# Reading a nanobody interface, one mutation at a time

The target is an SCP2 sterol-binding domain-containing protein from an Alphaproteobacteria bacterium, and the binder is a nanobody.

Target sequence: MTLDTLIARFQDKLKTHPDFRATVKFDLGADGILLVDSTSRPGKVAAQDGEAQLTLTLAKDLLLGFMAGTKDPNVAYLTGKLKVKGPMGLAMKLNALLED

Starting nanobody sequence: DVQLVESGGGLVQPGGSLRLSCAASGDISNILAIGWYRQAPGKQRELVATISNRGSTYYADSVKGRFTISRDNAKNTVYLQMNSLRPEDTAVYYCNALKLVNEYELRRYWGQGTLVTVSS

Here is the predicted structure of the unmutated complex.
Amino acid sequence: MTLDTLIARFQDKLKTHPDFRATVKFDLGADGILLVDSTSRPGKVAAQDGEAQLTLTLAKDLLLGFMAGTKDPNVAYLTGKLKVKGPMGLAMKLNALLED
Amino acid sequence: DVQLVESGGGLVQPGGSLRLSCAASGDISNILAIGWYRQAPGKQRELVATISNRGSTYYADSVKGRFTISRDNAKNTVYLQMNSLRPEDTAVYYCNALKLVNEYELRRYWGQGTLVTVSS
């Protein structure tokens, strides 16, 4: 799955979760950075770096696994494959959004 | 505060089985995962198996196919069924809970451990 496809899927997620209002960065290493900004409407998702309240560092395939429901973020955290910087309450809200 | 109490350790012959239990009590809200770690003499503590609040499981490669983690939510207890035990499984086994304790912090809680000895 390309980053453009991820962007489109995230844009759809934001439309179905209008109460999610945050800035989130996904650092995918060599695959690049996704920046989600839903503090304004419509929410924006772009392949770019920037400041964010919450930063997740993980492999692209792991993020795809979270969205597909084939990987568990809590297990990924415990095994060191997911790093989280920022509010954990926001990370829980993000996880709920990703599972849909 | 979460309290974790392990039981079920003991001495067993190679090829044998044991079932470990970890009973959780206290403030068990927002526990995201409970699992088992082990520490053999002279080695670092390693993750053996974990089960998330959604029922997803993880097993270390060294125990896949031999160990099964399960949870009884009514009893707040996690079990580790250990089959086909080998001498290299000898270790102190620790229960661990991952808990969201506030908006910013994940905290890990540990039991005191239960000894498993696999010896011919």
């Amino acid at each position: 799955m390309t980053l453009d496809t991820l962007i489109a899927r995230f844009q759809d997620k934001l439309k179905t979760h209008p109460d999610f209002r945050a800035t989130v960065k996904f650092d995918l290493g060599a695959d690049g950075i996704l920046l989600v900004d839903s503090t304004s409407r419509p929410g924006k998702v772009a392949a770019q770096d920037g400041e964010a309240q919450l930063t997740l560092t993980l492999a692209k395939d792991l993020l795809l696994g979270f969205m597909a429901g084939t990987k568990d973020p809590n297990v990924a955290y415990l095994t060191g494959k997911l790093k989280v910087k920022g509010p954990m309450g926001l990370a829980m809200k993000l996880n709920a959004l990703l599972e849909d | 505060d979460v309290q974790l109490v392990e039981s079920g350790g003991g001495l067993v012959q190679p090829g044998g089985s044991l079932r470990l239990s970890c009973a959780a009590s206290g403030d068990i809200s927002n526990i995201l995962a409970i699992g088992w770690y082990r520490q053999a003499p002279g080695k670092q503590r390693e993750l053996v198996a974990t089960i998330s609040n959604r029922g997803s499981t993880y097993y270390a490669d060294s125990v896949k196919g031999r160990f099964t983690i399960s949870r009884d939510n009514a009893k707040n207890t996690v079990y580790l069924q250990m089959n086909s035990l080998r001498p290299e499984d000898t270790a102190v086994y620790y229960c661990n809970a991952l808990k969201l304790v506030n908006e910013y912090e994940l905290r890990r809680y540990w039991g005191q451990g239960t000894l498993v000895t696999v010896s011919s």

Residues are numbered sequentially along each chain shown. Every structure and binding outcome here is a computer estimate, and none has been measured.

## The CDR3 tip and the CDR1 pocket

We begin at binder residue Tyr104, in CDR3, whose ring rests on the target's Pro87. The mutation is Y104D, trading a large aromatic for a small acid. Up, down, or flat: how does predicted binding respond?

Prediction: up. Asp104 leaves Pro87 and its side chain hydrogen-bonds to the target's backbone at Gly89. A short, charged side chain probably suits this exposed stretch of backbone better than a ring does. Nearby, Leu100 shifts from Met88 to Met92. The working design now carries Asp104.

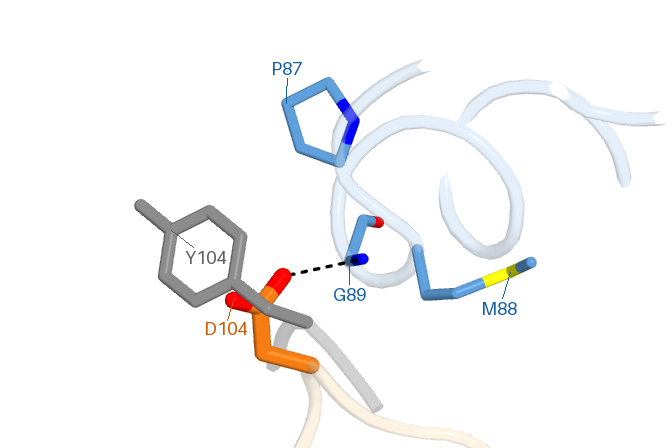
Close-up of Y104D, with the old side chain gray, the new one orange and the target's Pro87, Met88 and Gly89 blue. Here and below, any dashes link polar atoms that lie close in one sampled model; only those that persist from model to model count as bonds in the text.

Now CDR1. Binder residue Ala33 sits close to the target's Leu78, with only slight contact. The mutation A33S adds a single hydroxyl. Would you expect it to destabilise the complex?

Prediction: yes, and by a large margin. Ser33 has the same slight contact with Leu78, so the contact list shows no clear loss. One plausible reason is that a polar group gains nothing beside a greasy leucine. The working design keeps Ala33.

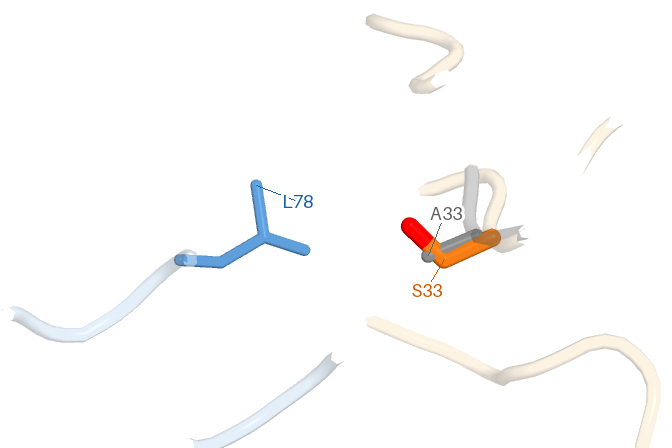
Close-up of A33S beside the target's Leu78.

## The CDR3 leucines and their acidic neighbour

Two CDR3 leucines lie on the target's helices: Leu98 against Tyr77 and Leu78, Leu106 against Tyr77 and Met88. The next design makes both aromatic, L98F with L106F. Is the pair likely to be harmful to binding?

Prediction: yes, plainly harmful. Phe98 keeps both of its neighbours and Phe106 even adds Met92, but Tyr58 in CDR2 loses its contact with the target's Val75. The larger rings may disturb the fit around them. Since the mutations come together, neither can be blamed alone. The working design is unchanged.

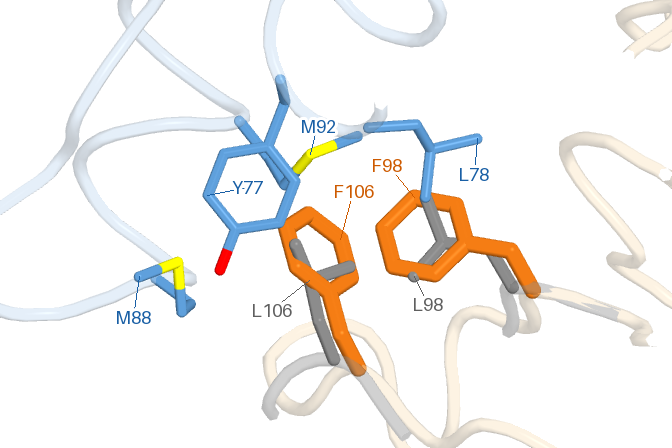
Close-up of L98F and L106F with the target's Tyr77, Leu78, Met88 and Met92.

Suppose L106F returns with a different partner, D104E. Leu106 still touches Tyr77 and Met88, and Asp104 still holds the backbone of Gly89. Glutamate keeps the charge and adds length. Would you keep this design or drop it?

Prediction: drop it; binding suffers badly. Glu104 loses the Gly89 hydrogen bond and only grazes Met88, while Phe106 keeps its leucine's contacts. The longer acid may not settle where the shorter one does, though the pairing leaves the blame shared. Asp104 and Leu106 stay.

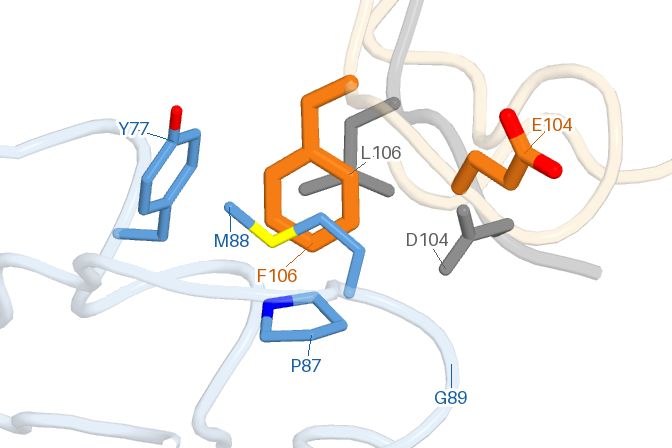
Close-up of D104E and L106F with the target's Tyr77, Pro87, Met88 and Gly89.

What if Leu106 changes alone, and to something closer in character? L106M swaps one hydrophobic side chain for another, at a spot touching Tyr77 and Met88. For a short report, what is the expected effect on binding?

Prediction: binding is expected to diminish, by a plain step. Met106 touches the same two target residues, so the contacts don't explain the loss. Leucine remains in the working design.

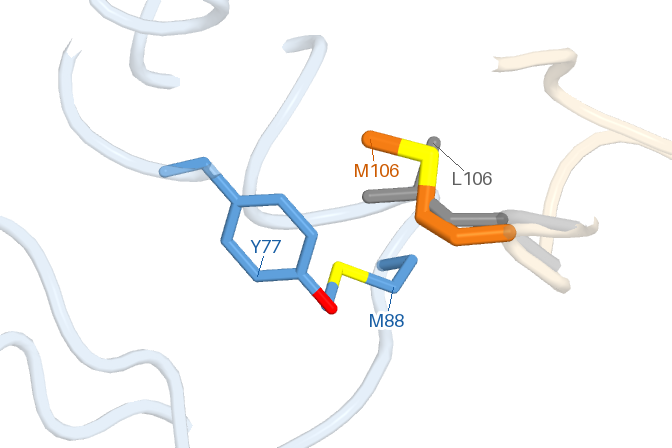
Close-up of L106M with the target's Tyr77 and Met88.

Back to Asp104 and its hydrogen bond to the backbone of Gly89. D104H puts a polar ring there in place of the acid. Can this variant out-bind the working design?

Prediction: no, it falls short. His104 has only light contact with Met88 and Gly89, and the hydrogen bond is gone. Polarity alone does not seem to be enough at this position. Asp104 stays.

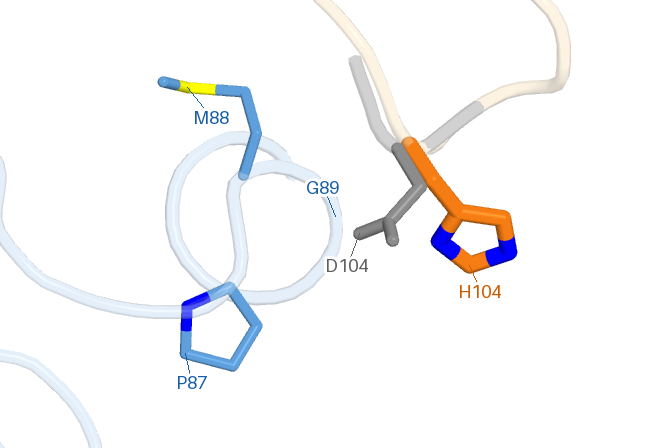
Close-up of D104H with the target's Pro87, Met88 and Gly89.

## The CDR2 serines

In CDR2, binder residue Ser52 hydrogen-bonds to the target's Asp72. S52D replaces it with an acid of similar size. Up, down, or flat?

Prediction: down, and a long way. The model finds no reliable placement for this variant, so there are no new contacts to read. The likely reason is charge: an acid here faces another acid, Asp72. The working design keeps Ser52.

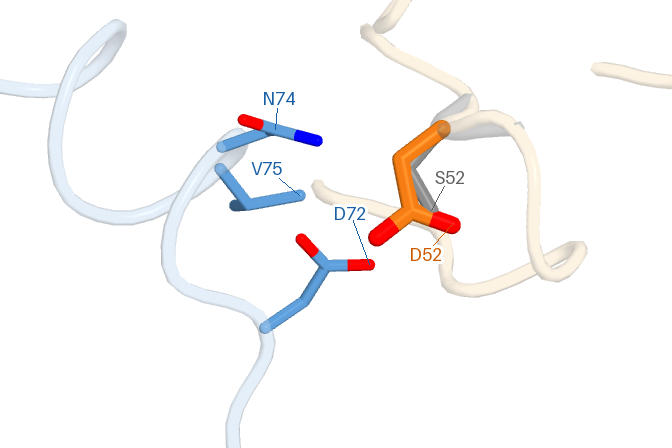
Close-up of S52D, laid onto the earlier design's pose, with the target's Asp72, Asn74 and Val75.

Ser56, also in CDR2, both touches Asp72 and hydrogen-bonds to it. S56R brings a long, positively charged side chain to the same acid. Would you expect it to destabilise the complex?

Prediction: yes, it is likely destabilised. Arg56 stays against Asp72 and its side chain hydrogen-bonds to the backbone of Gly69. Over in CDR3, however, Asp104 loses its bond to Gly89, which may be where the cost lies. Ser56 stays.

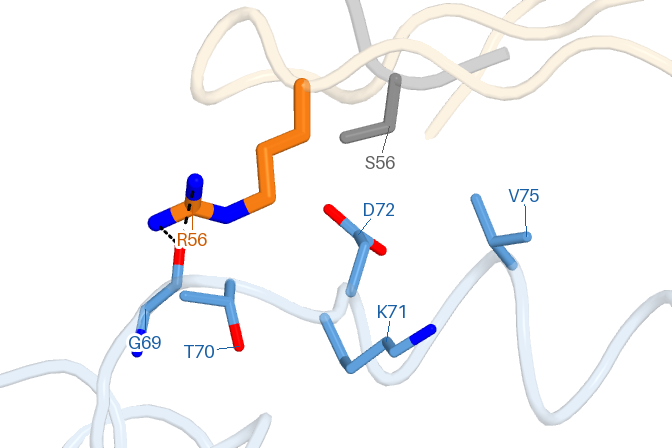
Close-up of S56R with the target's Gly69, Thr70, Lys71, Asp72 and Val75.

## CDR3 against the methionines, with partners in CDR1 and CDR2

Binder residue Leu100, in CDR3, rests on the target's Met92. L100Y offers a broad aromatic ring with a hydroxyl. Is that likely to be harmful?

Prediction: no, it is likely beneficial. Tyr100 reaches Met88, Gly89 and Met92, and in CDR2 Arg54 now also lies against the target's Glu99. A larger, aromatic surface probably covers the methionines better than leucine does. Tyr100 joins Asp104 in the working design.

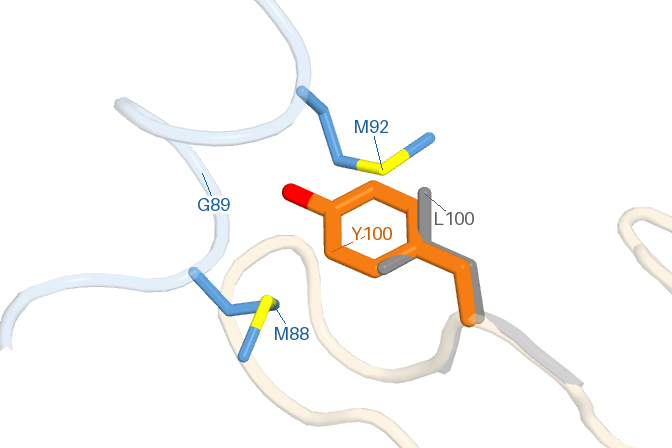
Close-up of L100Y with the target's Met88, Gly89 and Met92.

The next design joins S52E in CDR2 to L106I in CDR3. Ser52 hydrogen-bonds to Asp72, and Leu106 touches Tyr77 and Met88. Keep it or drop it?

Prediction: drop it; binding suffers severely. Neither new side chain has a trustworthy position in the model. Glutamate again sets an acid near Asp72, a probable source of repulsion, but L106I could contribute too, and this design cannot separate them. Neither mutation is carried forward.

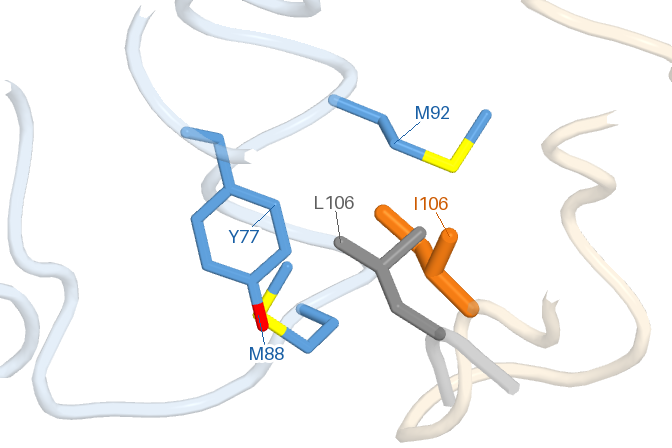
Close-up of L106I, from the design that also carries S52E, with the target's Tyr77, Met88 and Met92.

Now pair A33L with L106M. Ala33 has its slight contact with Leu78, and Leu106 its usual places on Tyr77 and Met88. What effect on binding should the report expect?

Prediction: binding is expected to diminish greatly. The modelled placement is unreliable, so the contacts can't say why, or which mutation matters more. The working design keeps both original residues.

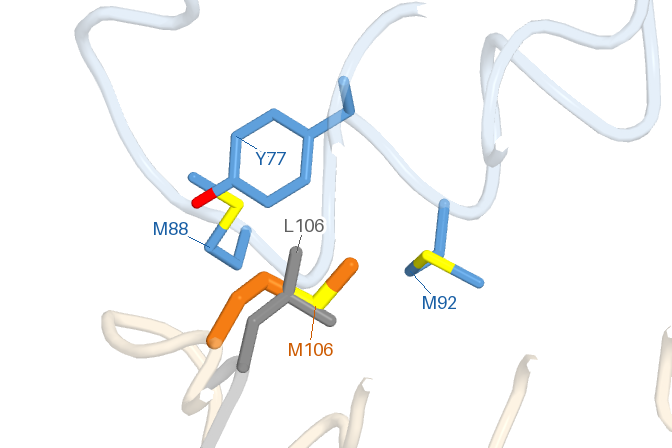
Close-up of L106M, from the design that also carries A33L, with the target's Tyr77, Met88 and Met92.

L106M appears again, this time with S56K in CDR2. Ser56 bonds to and touches Asp72; Leu106 is as before. Can the pair out-bind the working design?

Prediction: no, it falls short. The whole pose shifts. Lys56 moves to Glu99, touching it and bonding to its backbone, while Met106 keeps Tyr77 and Met88. Ser52 loses its bond to Asp72, and Thr50 trades contact with Leu78 for a hydrogen bond to Asp72. With so much moving, no single cause stands out. Neither mutation stays.

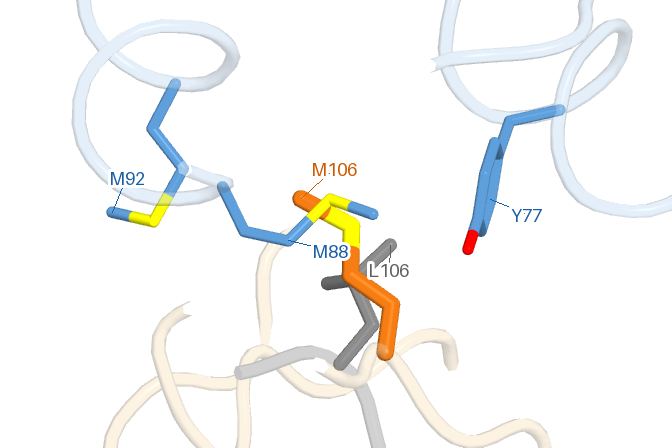
Close-up of L106M, from the design that also carries S56K, with the target's Tyr77, Met88 and Met92.

## CDR1 and CDR3 around the helices

Take A33L by itself. Ala33 only grazes Leu78, so there might seem to be room for more hydrophobic surface. Up, down, or flat?

Prediction: down, steeply. Leu33 does gain contact, with Asn74, Val75 and Leu78. Yet Leu98 leaves Leu78, and Asp104 loses its hydrogen bonds to the backbones of Met88 and Gly89. The added bulk probably costs more elsewhere than it earns locally. Ala33 stays.

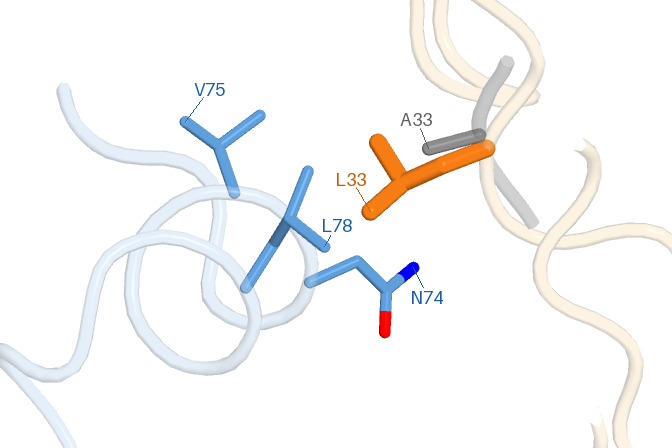
Close-up of A33L with the target's Asn74, Val75 and Leu78.

And L106M by itself, now that Tyr100 is present? Leu106 still touches Tyr77 and Met88. Would this mutation destabilise the complex?

Prediction: yes, strongly. Met106 adds contact with Met92, but Asp104 again loses its bonds to Met88 and Gly89, and the backbone of Glu103 pairs with those residues instead. That exchange may explain the drop. Leu106 stays.

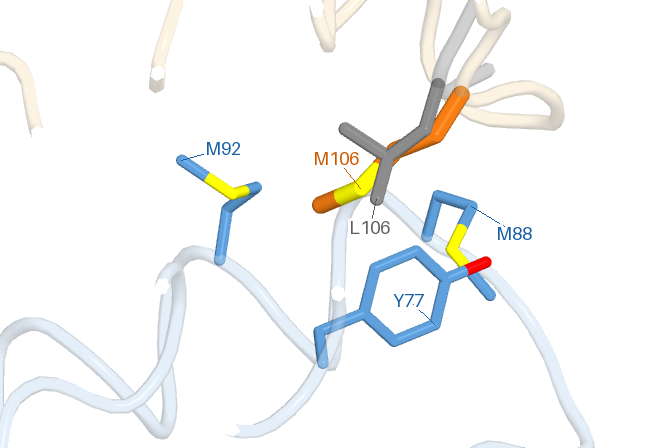
Close-up of L106M with the target's Tyr77, Met88 and Met92.

Next door, binder residue Glu105 makes only marginal contact with Met88. E105F offers that methionine an aromatic ring. Is it likely to be harmful?

Prediction: yes, likely harmful. Phe105 touches Met88 no more than glutamate did, and Asp104's two backbone bonds vanish once more. Their loss is a reasonable suspect. Glu105 stays.

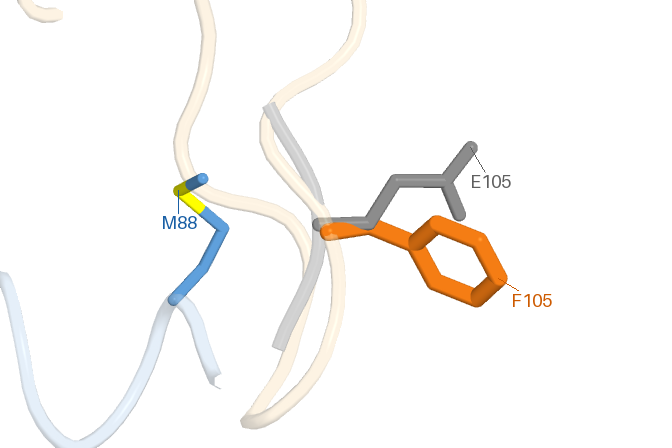
Close-up of E105F with the target's Met88.

## The CDR2 edge and the end of CDR3

S56K can also be judged alone. Ser56 touches Asp72 and hydrogen-bonds to it. Keep the lysine or drop it?

Prediction: either way; binding hardly shifts. Lys56 still lies against Asp72, and its side chain bonds to the backbone of Gly69. One polar contact seems to replace another at little cost. With no gain, the working design keeps serine.

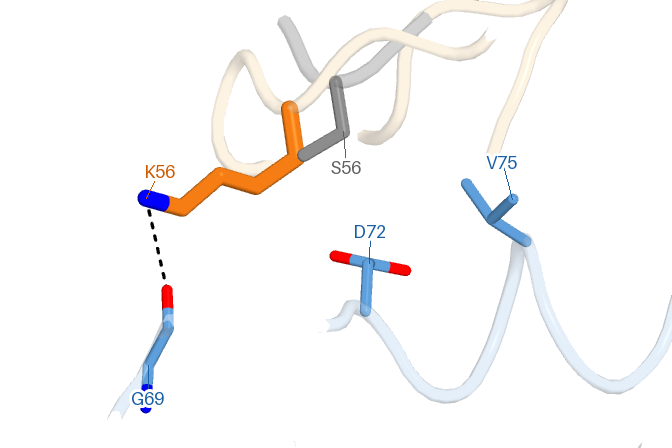
Close-up of S56K with the target's Gly69, Asp72 and Val75.

Asn53, also in CDR2, has a faint contact with the target's Asn74. N53A trims it to a methyl group. What effect should the report expect?

Prediction: essentially none. Ala53 has no lasting contact with the target, and so little was there to lose that a flat result makes sense. The working design keeps Asn53.

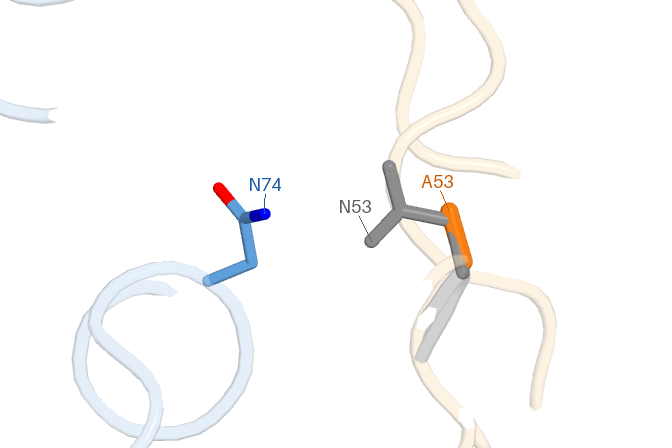
Close-up of N53A with the target's Asn74.

Finally, R54N in CDR2 comes with R108Q in CDR3. Arg54 touches Glu99 and forms a salt bridge with it; Arg108 only brushes Leu78. Can this pair out-bind the working design?

Prediction: yes, it can. Asn54 gives up Glu99 entirely, but Gln108 settles against Leu78, Ser52 adds a hydrogen bond to Asn74, and Leu98 touches Asn74 too. An uncharged side chain may suit Leu78 better than arginine, though the two mutations can't be credited separately. Both are carried forward.

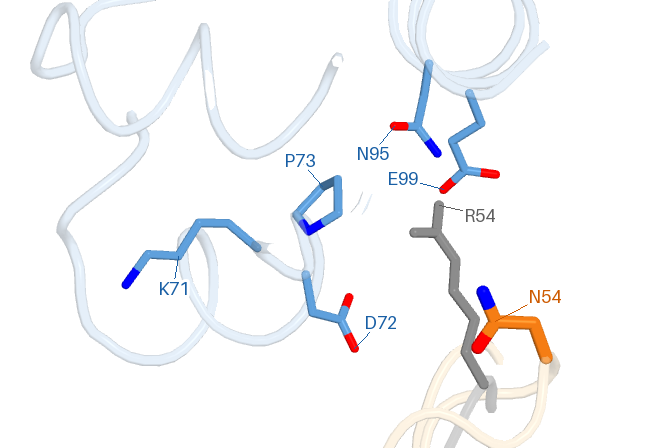
Close-up of R54N, from the design that also carries R108Q, with the target's Lys71, Asp72, Pro73, Asn95 and Glu99.

## The whole interface

This last working design is the best overall, and its predicted binding is far better than the starting nanobody's. It carries Y104D, L100Y, R54N and R108Q.

Final nanobody sequence: DVQLVESGGGLVQPGGSLRLSCAASGDISNILAIGWYRQAPGKQRELVATISNNGSTYYADSVKGRFTISRDNAKNTVYLQMNSLRPEDTAVYYCNALKYVNEDELRQYWGQGTLVTVSS

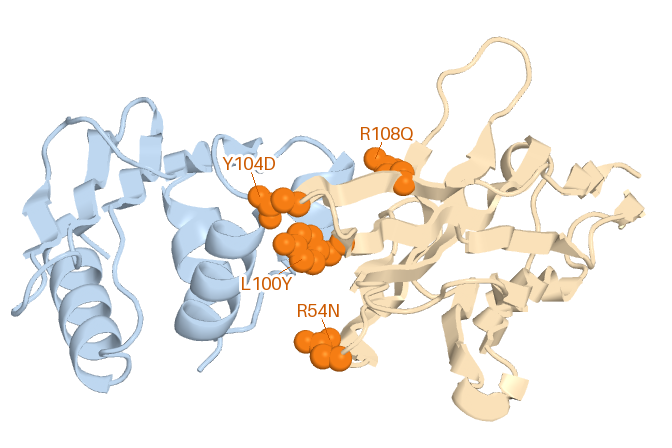
The whole final complex, with the target pale blue, the binder pale orange and the side chains that differ from the start shown as orange spheres.

So what does this target want from a binder? The predictions favor a CDR3 that lays hydrophobic surface over Tyr77, Leu78, Met88 and Met92. At position 106 they favor leucine: methionine alone loses twice, while phenylalanine and isoleucine fail only in company. Leu98 is also best left alone, though its one replacement was never tested singly. Position 100 favors a broad aromatic, tyrosine over leucine.

Position 104 wants a short acid that can bond to the backbone of Met88 and Gly89. Tyrosine and histidine do worse there, and glutamate does too, with a partner mutation. Several losing mutations elsewhere also break this bond, so it is worth checking after any change.

In CDR1, position 33 favors a small, nonpolar alanine; both a hydroxyl and extra bulk are predicted to cost a great deal. In CDR2, Ser52 should stay small and uncharged, because acids near Asp72 are predicted to do badly. Position 56 is more tolerant, accepting lysine but not arginine, and Asn53 appears dispensable. The salt bridge from Arg54 to Glu99 also looks expendable, at least when Gln108 arrives alongside its loss.